# A helical minibinder against a Bacillales copper amine oxidase N-terminal domain-containing protein

The binder covers a face of β-strands and an adjoining loop on its target, a copper amine oxidase N-terminal domain-containing protein from Bacillales. Aliphatic and aromatic side chains share this surface with several charged ones.

Target sequence: MWLILSLALFFSPAVATTAEQVEIFDSDQQKVVATFDNTDALQAEAQQLLKSVSGRVLELNPSLDHVLIVKIPLTPPKKLVVPSAGIHFDIAEMFVIMPKQGSRPPWLILHTKQYETVVVEFSGSVKKLREQVHLP

Starting binder: SVAALKARRERFAERLSGEEATRELIELLAEILYIKYLESRASSSSSSSSSSSSSSAEIEAKEEKAEARLDRLEERVEAEEQ

The two are predicted to dock like this:
């Protein structure tokens, strides 16, 4: 019994969570540093960010160093239509890429239901998202 | 390795001028990040011997697909430049 409790604590932070968990990945540590329940509030915030999508990322080498990444599964998947950028996809998962330093605003990596990748800019604020996942 | 793939992509990106090729390179960069994320999750698992083995095969498959995608992109860009 005591050993089982130890294993349960060891399992909780990384893998033993439900499939619909929100996770924070730190590129400097190269690990998942936090996990949260995928609440209705987080789902609503993710949908607001999607509504603010303005176009595709056109930068050849956006930095993937010194970023925090918030993975948010979308349940149910949400349709994203941005005709000017040729975007018409059902989005199942989003990754909010937050640079830790510099002036580059946050950006999105999106996965469709068909496991396709779409990389986009958005104009919405991540302030509420940061508050919900306890980021300064 | 994913680090070698990233370096190869960066060297190819220096040659690039077309909008569609740029988009595919950016998508490839996003897949490289996703592979690193999967590696992170696999290394954090407490049942790593069993899950690690399965996750490692999945990660290797994604690396191979990303390399093939870069190969095809390079071929298309070279053909368009002719």
């Amino acid at each position: 019994m005591w050993l089982i409790l130890s294993l349960a604590l060891f399992f909780s932070p990384a893998v033993a969570t439900t499939a619909e968990q929100v996770e924070i990945f730190d590129s400097d540590q190269q690990k998942v540093v936090a996990t949260f329940d995928n609440t209705d509030a987080l789902q609503a915030e993710a949908q607001q960010l999607l509504k603010s999508v303005s176009g595709r990322v056109l930068e050849l080498n956006p930095s993937l160093d010194h970023v925090l990444i918030v993975k948010i599964p979308l349940t149910p998947p949400k349709k994203l239509v941005v005709p000017s950028a040729g975007i018409h996809f059902d989005i199942a998962e989003m990754f909010v890429i937050m640079p830790k330093q510099g002036s580059r605003p946050p950006w999105l990596i999106l996965h469709t239901k068909q496991y396709e990748t779409v990389v986009v800019e958005f104009s919405g604020s991540v302030k509420k998202l940061r508050e919900q996942v306890h980021l300064p | 390795s994913v680090a070698a793939l990233k370096a190869r992509r960066e060297r190819f990106a220096e040659r690039l001028s077309g909008e569609e090729a740029t988009r595919e390179l950016i998508e490839l960069l996003a897949e490289i990040l996703y592979i690193k994320y999967l590696e992170s999750r696999a290394s954090s698992s407490s049942s790593s011997s069993s899950s690690s083995s399965s996750s490692s095969a999945e990660i290797e498959a994604k690396e191979e697909k990303a390399e093939a995608r870069l190969d095809r992109l390079e071929e298309r860009v070279e053909a368009e430049e002719q």

At the start, binder helix 2 lies across the strands and along the target loop from V57 to L64, which helix 1 also reaches. Each step makes one change to the parent sequence, the best design so far. All structures, and all gains, losses and ties, are computed estimates rather than measurements.

## Step 1: E to T at position 31

Changing E to T here in helix 2 has a neutral predicted effect. E31 hydrogen-bonds to target T117, while threonine finds no lasting partner, so that bond appears dispensable. The parent sequence keeps E31.

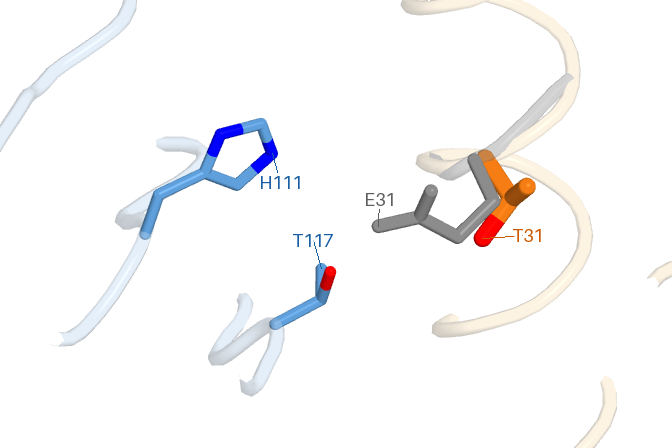
E (gray) to T (orange) at position 31, with target H111 and T117 in blue. Here and below, any dashes link polar atoms that lie close in one sampled model; the text goes by what most predictions agree on, which may be fewer bonds.

## Step 2: I to L at position 26

With L replacing I in helix 2, the prediction hardly moves. I26 rests against target V57, L58, E59 and V119. The leucine cannot be placed reliably, so contacts do not explain the tie, and I26 stays.

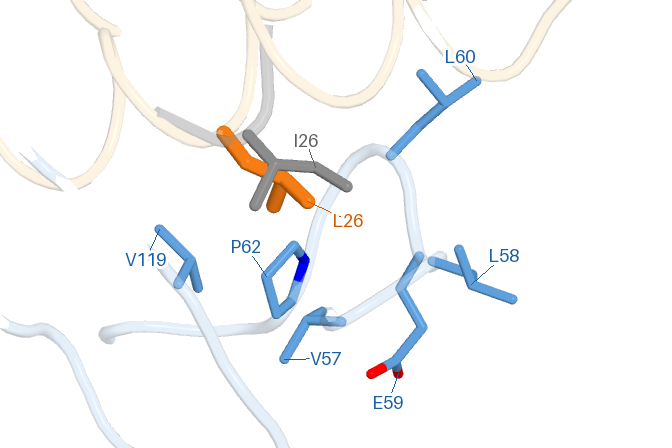
I to L at position 26, with target V57, L58, E59 and V119.

## Step 3: I to V at position 26

The predicted effect of I to V is positive. Valine, one carbon smaller, still touches target V57 and V119 but releases L58 and E59. Binder E19 and T22 now meet target L58, while binder S40 loses its hydrogen bond to the backbone of target V32. The smaller side chain may let this end of helix 2 settle differently against the loop. V26 enters the parent sequence.

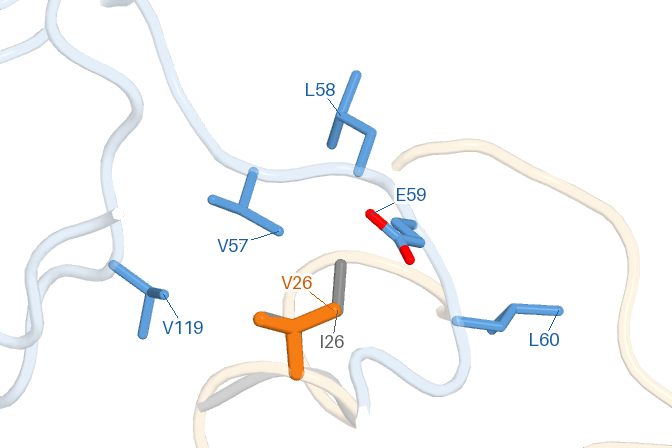
I to V at position 26, with target V57, L58, E59 and V119.

## Step 4: K to W at position 62

In helix 3, K to W has a large positive predicted effect. The lysine has no stable contact with the target, whereas tryptophan lies against target H111 and Y115. Binder K65 also reaches Y115, and binder E27 meets target T117 as E31 loses its hydrogen bond there. The broad indole probably suits these ring-shaped neighbors and brings helix 3 into the interface. W62 is carried forward.

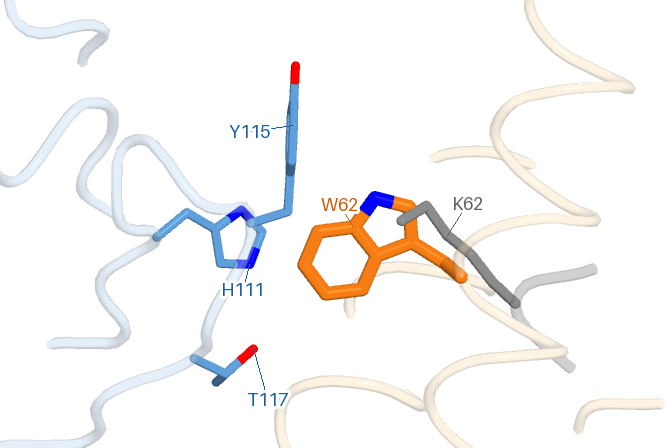
K to W at position 62, beside target H111, Y115 and T117.

## Step 5: L to W at position 33

For L to W in helix 2, the predicted effect is positive. Leucine touches target L64 and I69; tryptophan keeps these and extends to F95 and I109, apparently filling more of the hydrophobic surface between loop and strands. Binder L29 gains contact with target N61, and binder Y37 no longer leans on target K71. The parent sequence takes W33.

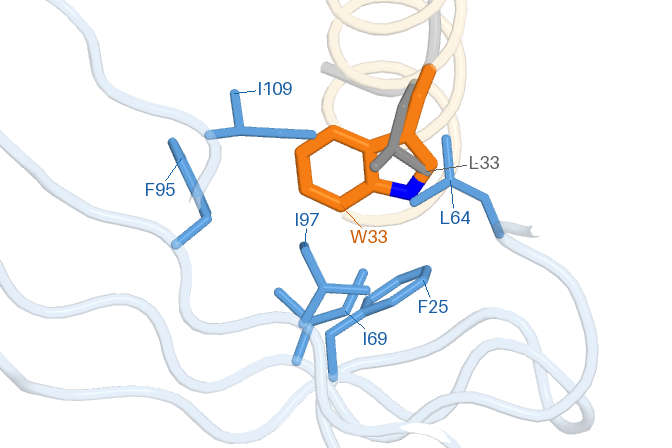
L to W at position 33, among target L64, I69, F95 and I109.

## Step 6: E to D at position 27

Shortening E to D in helix 2 is neutral in the prediction. Either acid forms a salt bridge with target R56, which may account for the tie. Aspartate trades contact with target T117 for a hydrogen bond to the V119 backbone. New contacts elsewhere, including binder R23 with target A85, come with losses, and E27 remains.

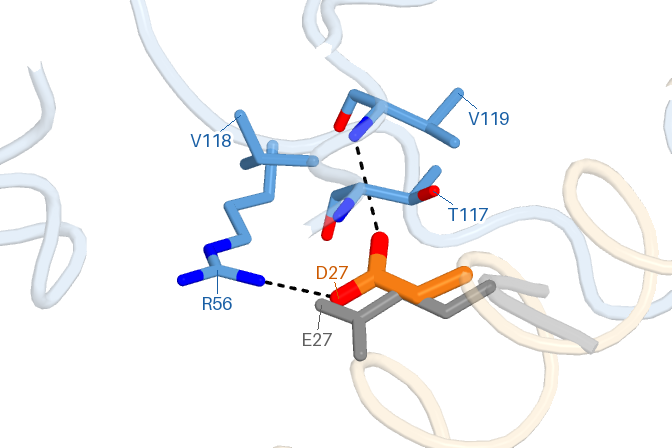
E to D at position 27, near target R56, T117 and V119.

## Step 7: L to H at position 29

L to H in helix 2 makes little predicted difference. Leucine sits against target N61, P62 and L64. Histidine retains P62 and L64 and hydrogen-bonds to the P62 backbone, a gain perhaps offset by the cost of taking a polar ring out of water. The change is not kept.

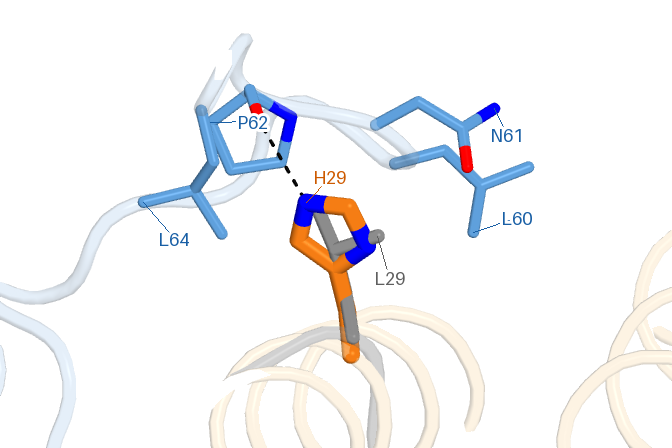
L to H at position 29, with target N61, P62 and L64.

## Step 8: A to E at position 61

The predicted effect of A to E in helix 3 is neutral. Although next to binder W62, neither side chain engages the target consistently, so the added charge probably has little to act on. A61 stays.

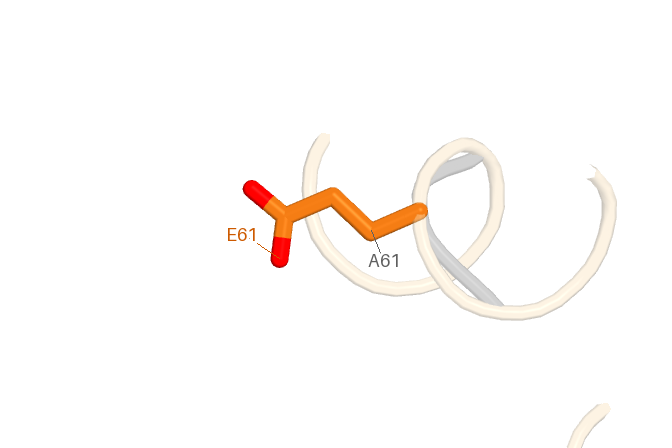
A to E at position 61, with no target residue near enough to draw.

## Step 9: R to I at position 23

Replacing R with I in helix 2 leaves the prediction about level. Binder R23 lies against target R56, putting positive charges close together. Isoleucine removes that pairing and touches target R56 and L58. This looks favorable, and the contacts do not explain the lack of benefit. The parent sequence retains R23.

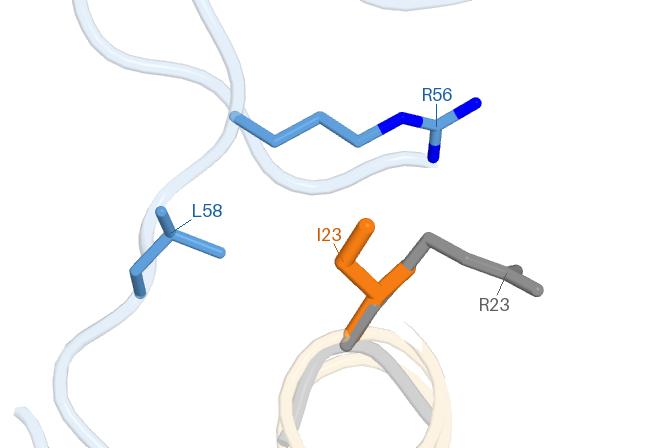
R to I at position 23, beside target R56 and L58.

## Step 10: W to I at position 33

W to I has a negative predicted effect. Isoleucine holds on to target L64 but gives up I69, F95 and I109, and a new hydrogen bond from binder K36 to target Q30 does not compensate. Together with the earlier leucine, this suggests that the position needs reach as well as hydrophobicity. W33 stays.

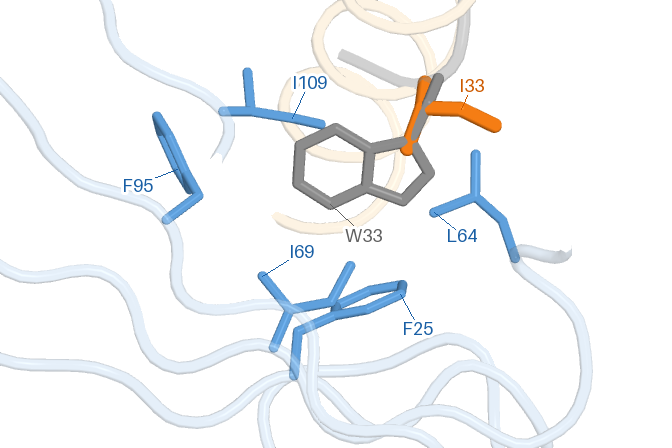
W to I at position 33, among target L64, I69, F95 and I109.

## Step 11: V to F at position 26

When V becomes F, the predicted effect is negative. In the parent sequence, valine contacts target V57, L60 and V119. Phenylalanine exchanges L60 for target P62 and W107. Farther along the helix, binder W33 loses target I109 and binder Y37 loses target F95, though other contacts form. The bulky ring may shift helix 2 on the strands. V26 is retained.

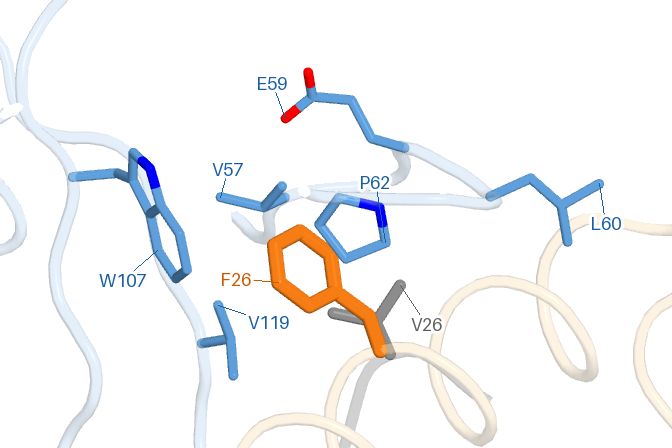
V to F at position 26, with target V57, L60, P62, W107 and V119.

## Step 12: V to I at position 26

Returning from V to I has a neutral predicted effect. Isoleucine adds target L58 and E59 to valine's contacts, while binder E19 and T22 let go of L58. This reverses the contact trade of step 3 without a matching penalty, so valine's advantage seems to depend on context, perhaps fading once W33 and W62 are present. V26 remains.

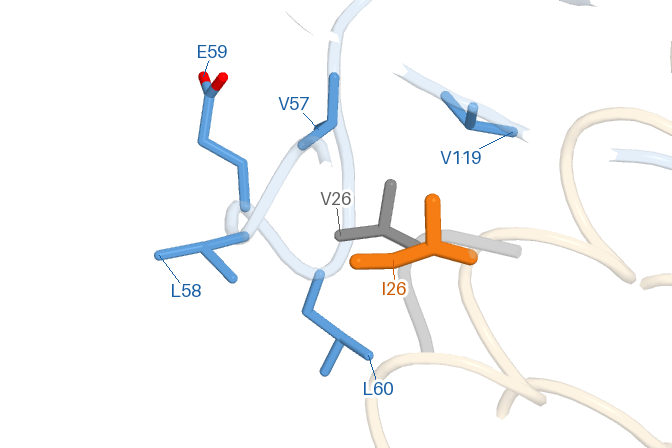
V to I at position 26, with target V57, L58, E59, L60 and V119.

## Step 13: L to W at position 29

The prediction is essentially unchanged by L to W. Tryptophan preserves leucine's contacts with target N61, P62 and L64 and donates a hydrogen bond to the P62 backbone. Its extra bulk reaches no new target residue, which may be why it adds little here. The parent sequence keeps L29.

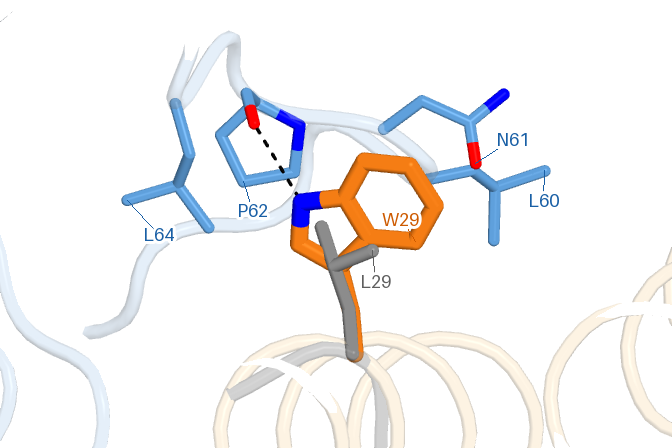
L to W at position 29, along target N61, P62 and L64.

## Step 14: L to Y at position 29

For L to Y, the predicted effect is again neutral. Tyrosine covers target N61, P62 and L64, as leucine does, and bonds to the P62 backbone. Histidine, tryptophan and tyrosine all make this bond without a clear benefit, suggesting that covering the loop is enough. Tyrosine is not adopted.

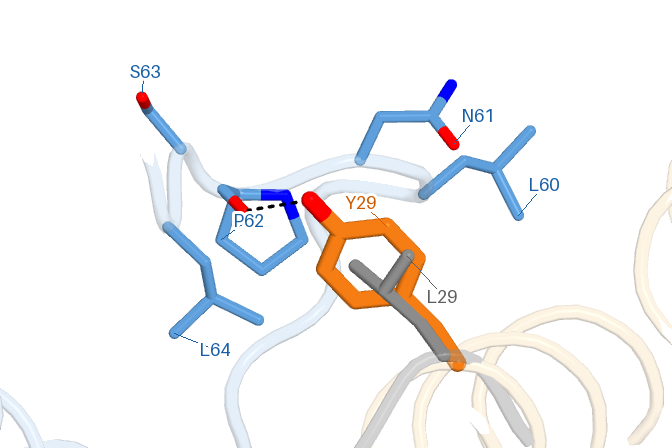
L to Y at position 29, along target N61, P62, S63 and L64.

## Step 15: W to F at position 62

Exchanging W for F has no appreciable predicted effect. Phenylalanine meets target H111 and Y115 just as tryptophan does. Given the much poorer showing of lysine, an aromatic face is probably what counts, and a smaller ring can supply it. W62 stays in the parent sequence.

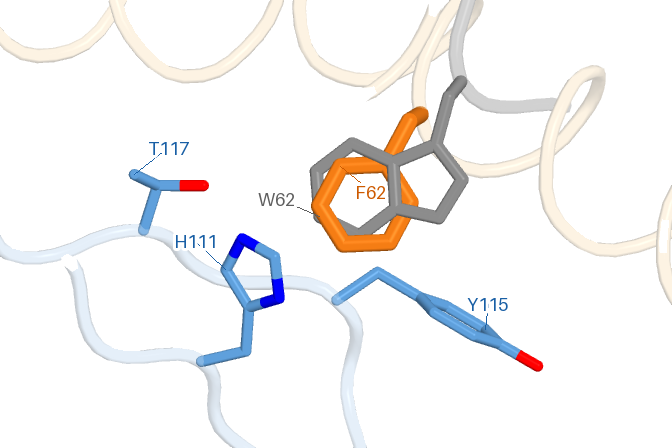
W to F at position 62, beside target H111, Y115 and T117.

## Step 16: R to V at position 9

In helix 1, the predicted effect of R to V is negative. Arginine hydrogen-bonds to target N61 and the L60 backbone, whereas the short, nonpolar valine makes no persistent contact. Among other shifts, binder V26 loses target L60 and binder L29 loses target P62. Arginine's long, polar side chain plausibly steadies the binder against this loop, and R9 is kept.

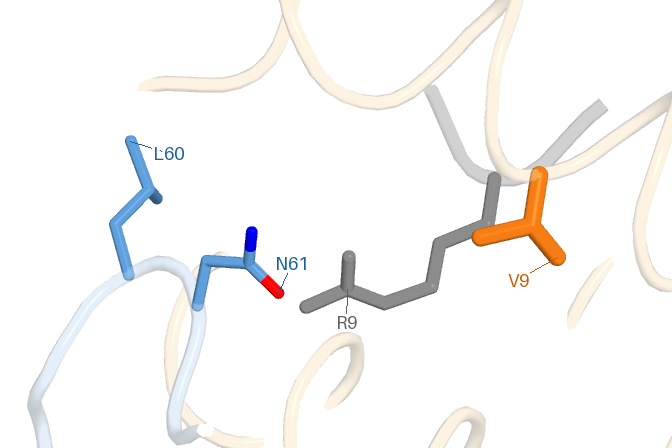
R to V at position 9, near target L60 and N61.

## The final design and what the target wants

The best design overall carries I to V at position 26, L to W at position 33 and K to W at position 62. Their combined predicted effect is large and positive, and the interface is modelled with confidence.

Final binder: SVAALKARRERFAERLSGEEATRELVELLAEIWYIKYLESRASSSSSSSSSSSSSSAEIEAWEEKAEARLDRLEERVEAEEQ

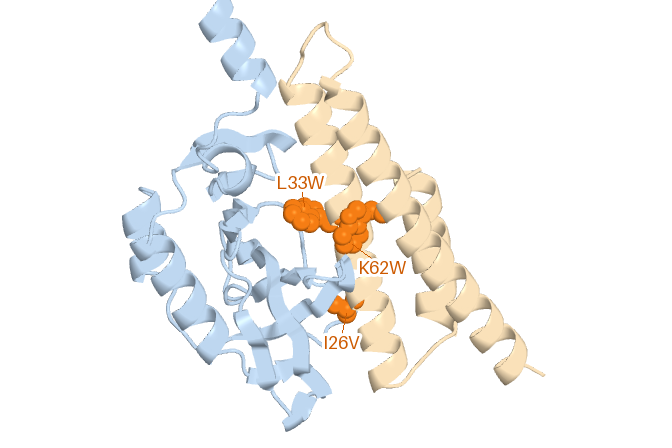
The final complex, with the target pale blue, the binder pale orange and the changed side chains V26, W33 and W62 as orange spheres.

The predictions favor aromatic side chains where they reach additional target surface: W or F at binder position 62 against target H111 and Y115, and W at position 33 across target L64, I69, F95 and I109. At the target loop, they favor a compact aliphatic residue such as V or I at position 26, and R at position 9 for hydrogen bonds to target L60 and N61. Position 29 accepts L, H, W or Y.

In the final model, binder Y34 and Y37 also cover target F95, and salt bridges join binder E27 to target R56 and binder R41 to target E23. Of these binder residues only E27 is varied, and D serves about as well.

The predictions argue against shrinking position 33, placing a bulky ring at 26, or removing the polar reach of position 9. An extra hydrogen bond at 29, or relief of the like-charge pair at 23, brings no clear predicted gain.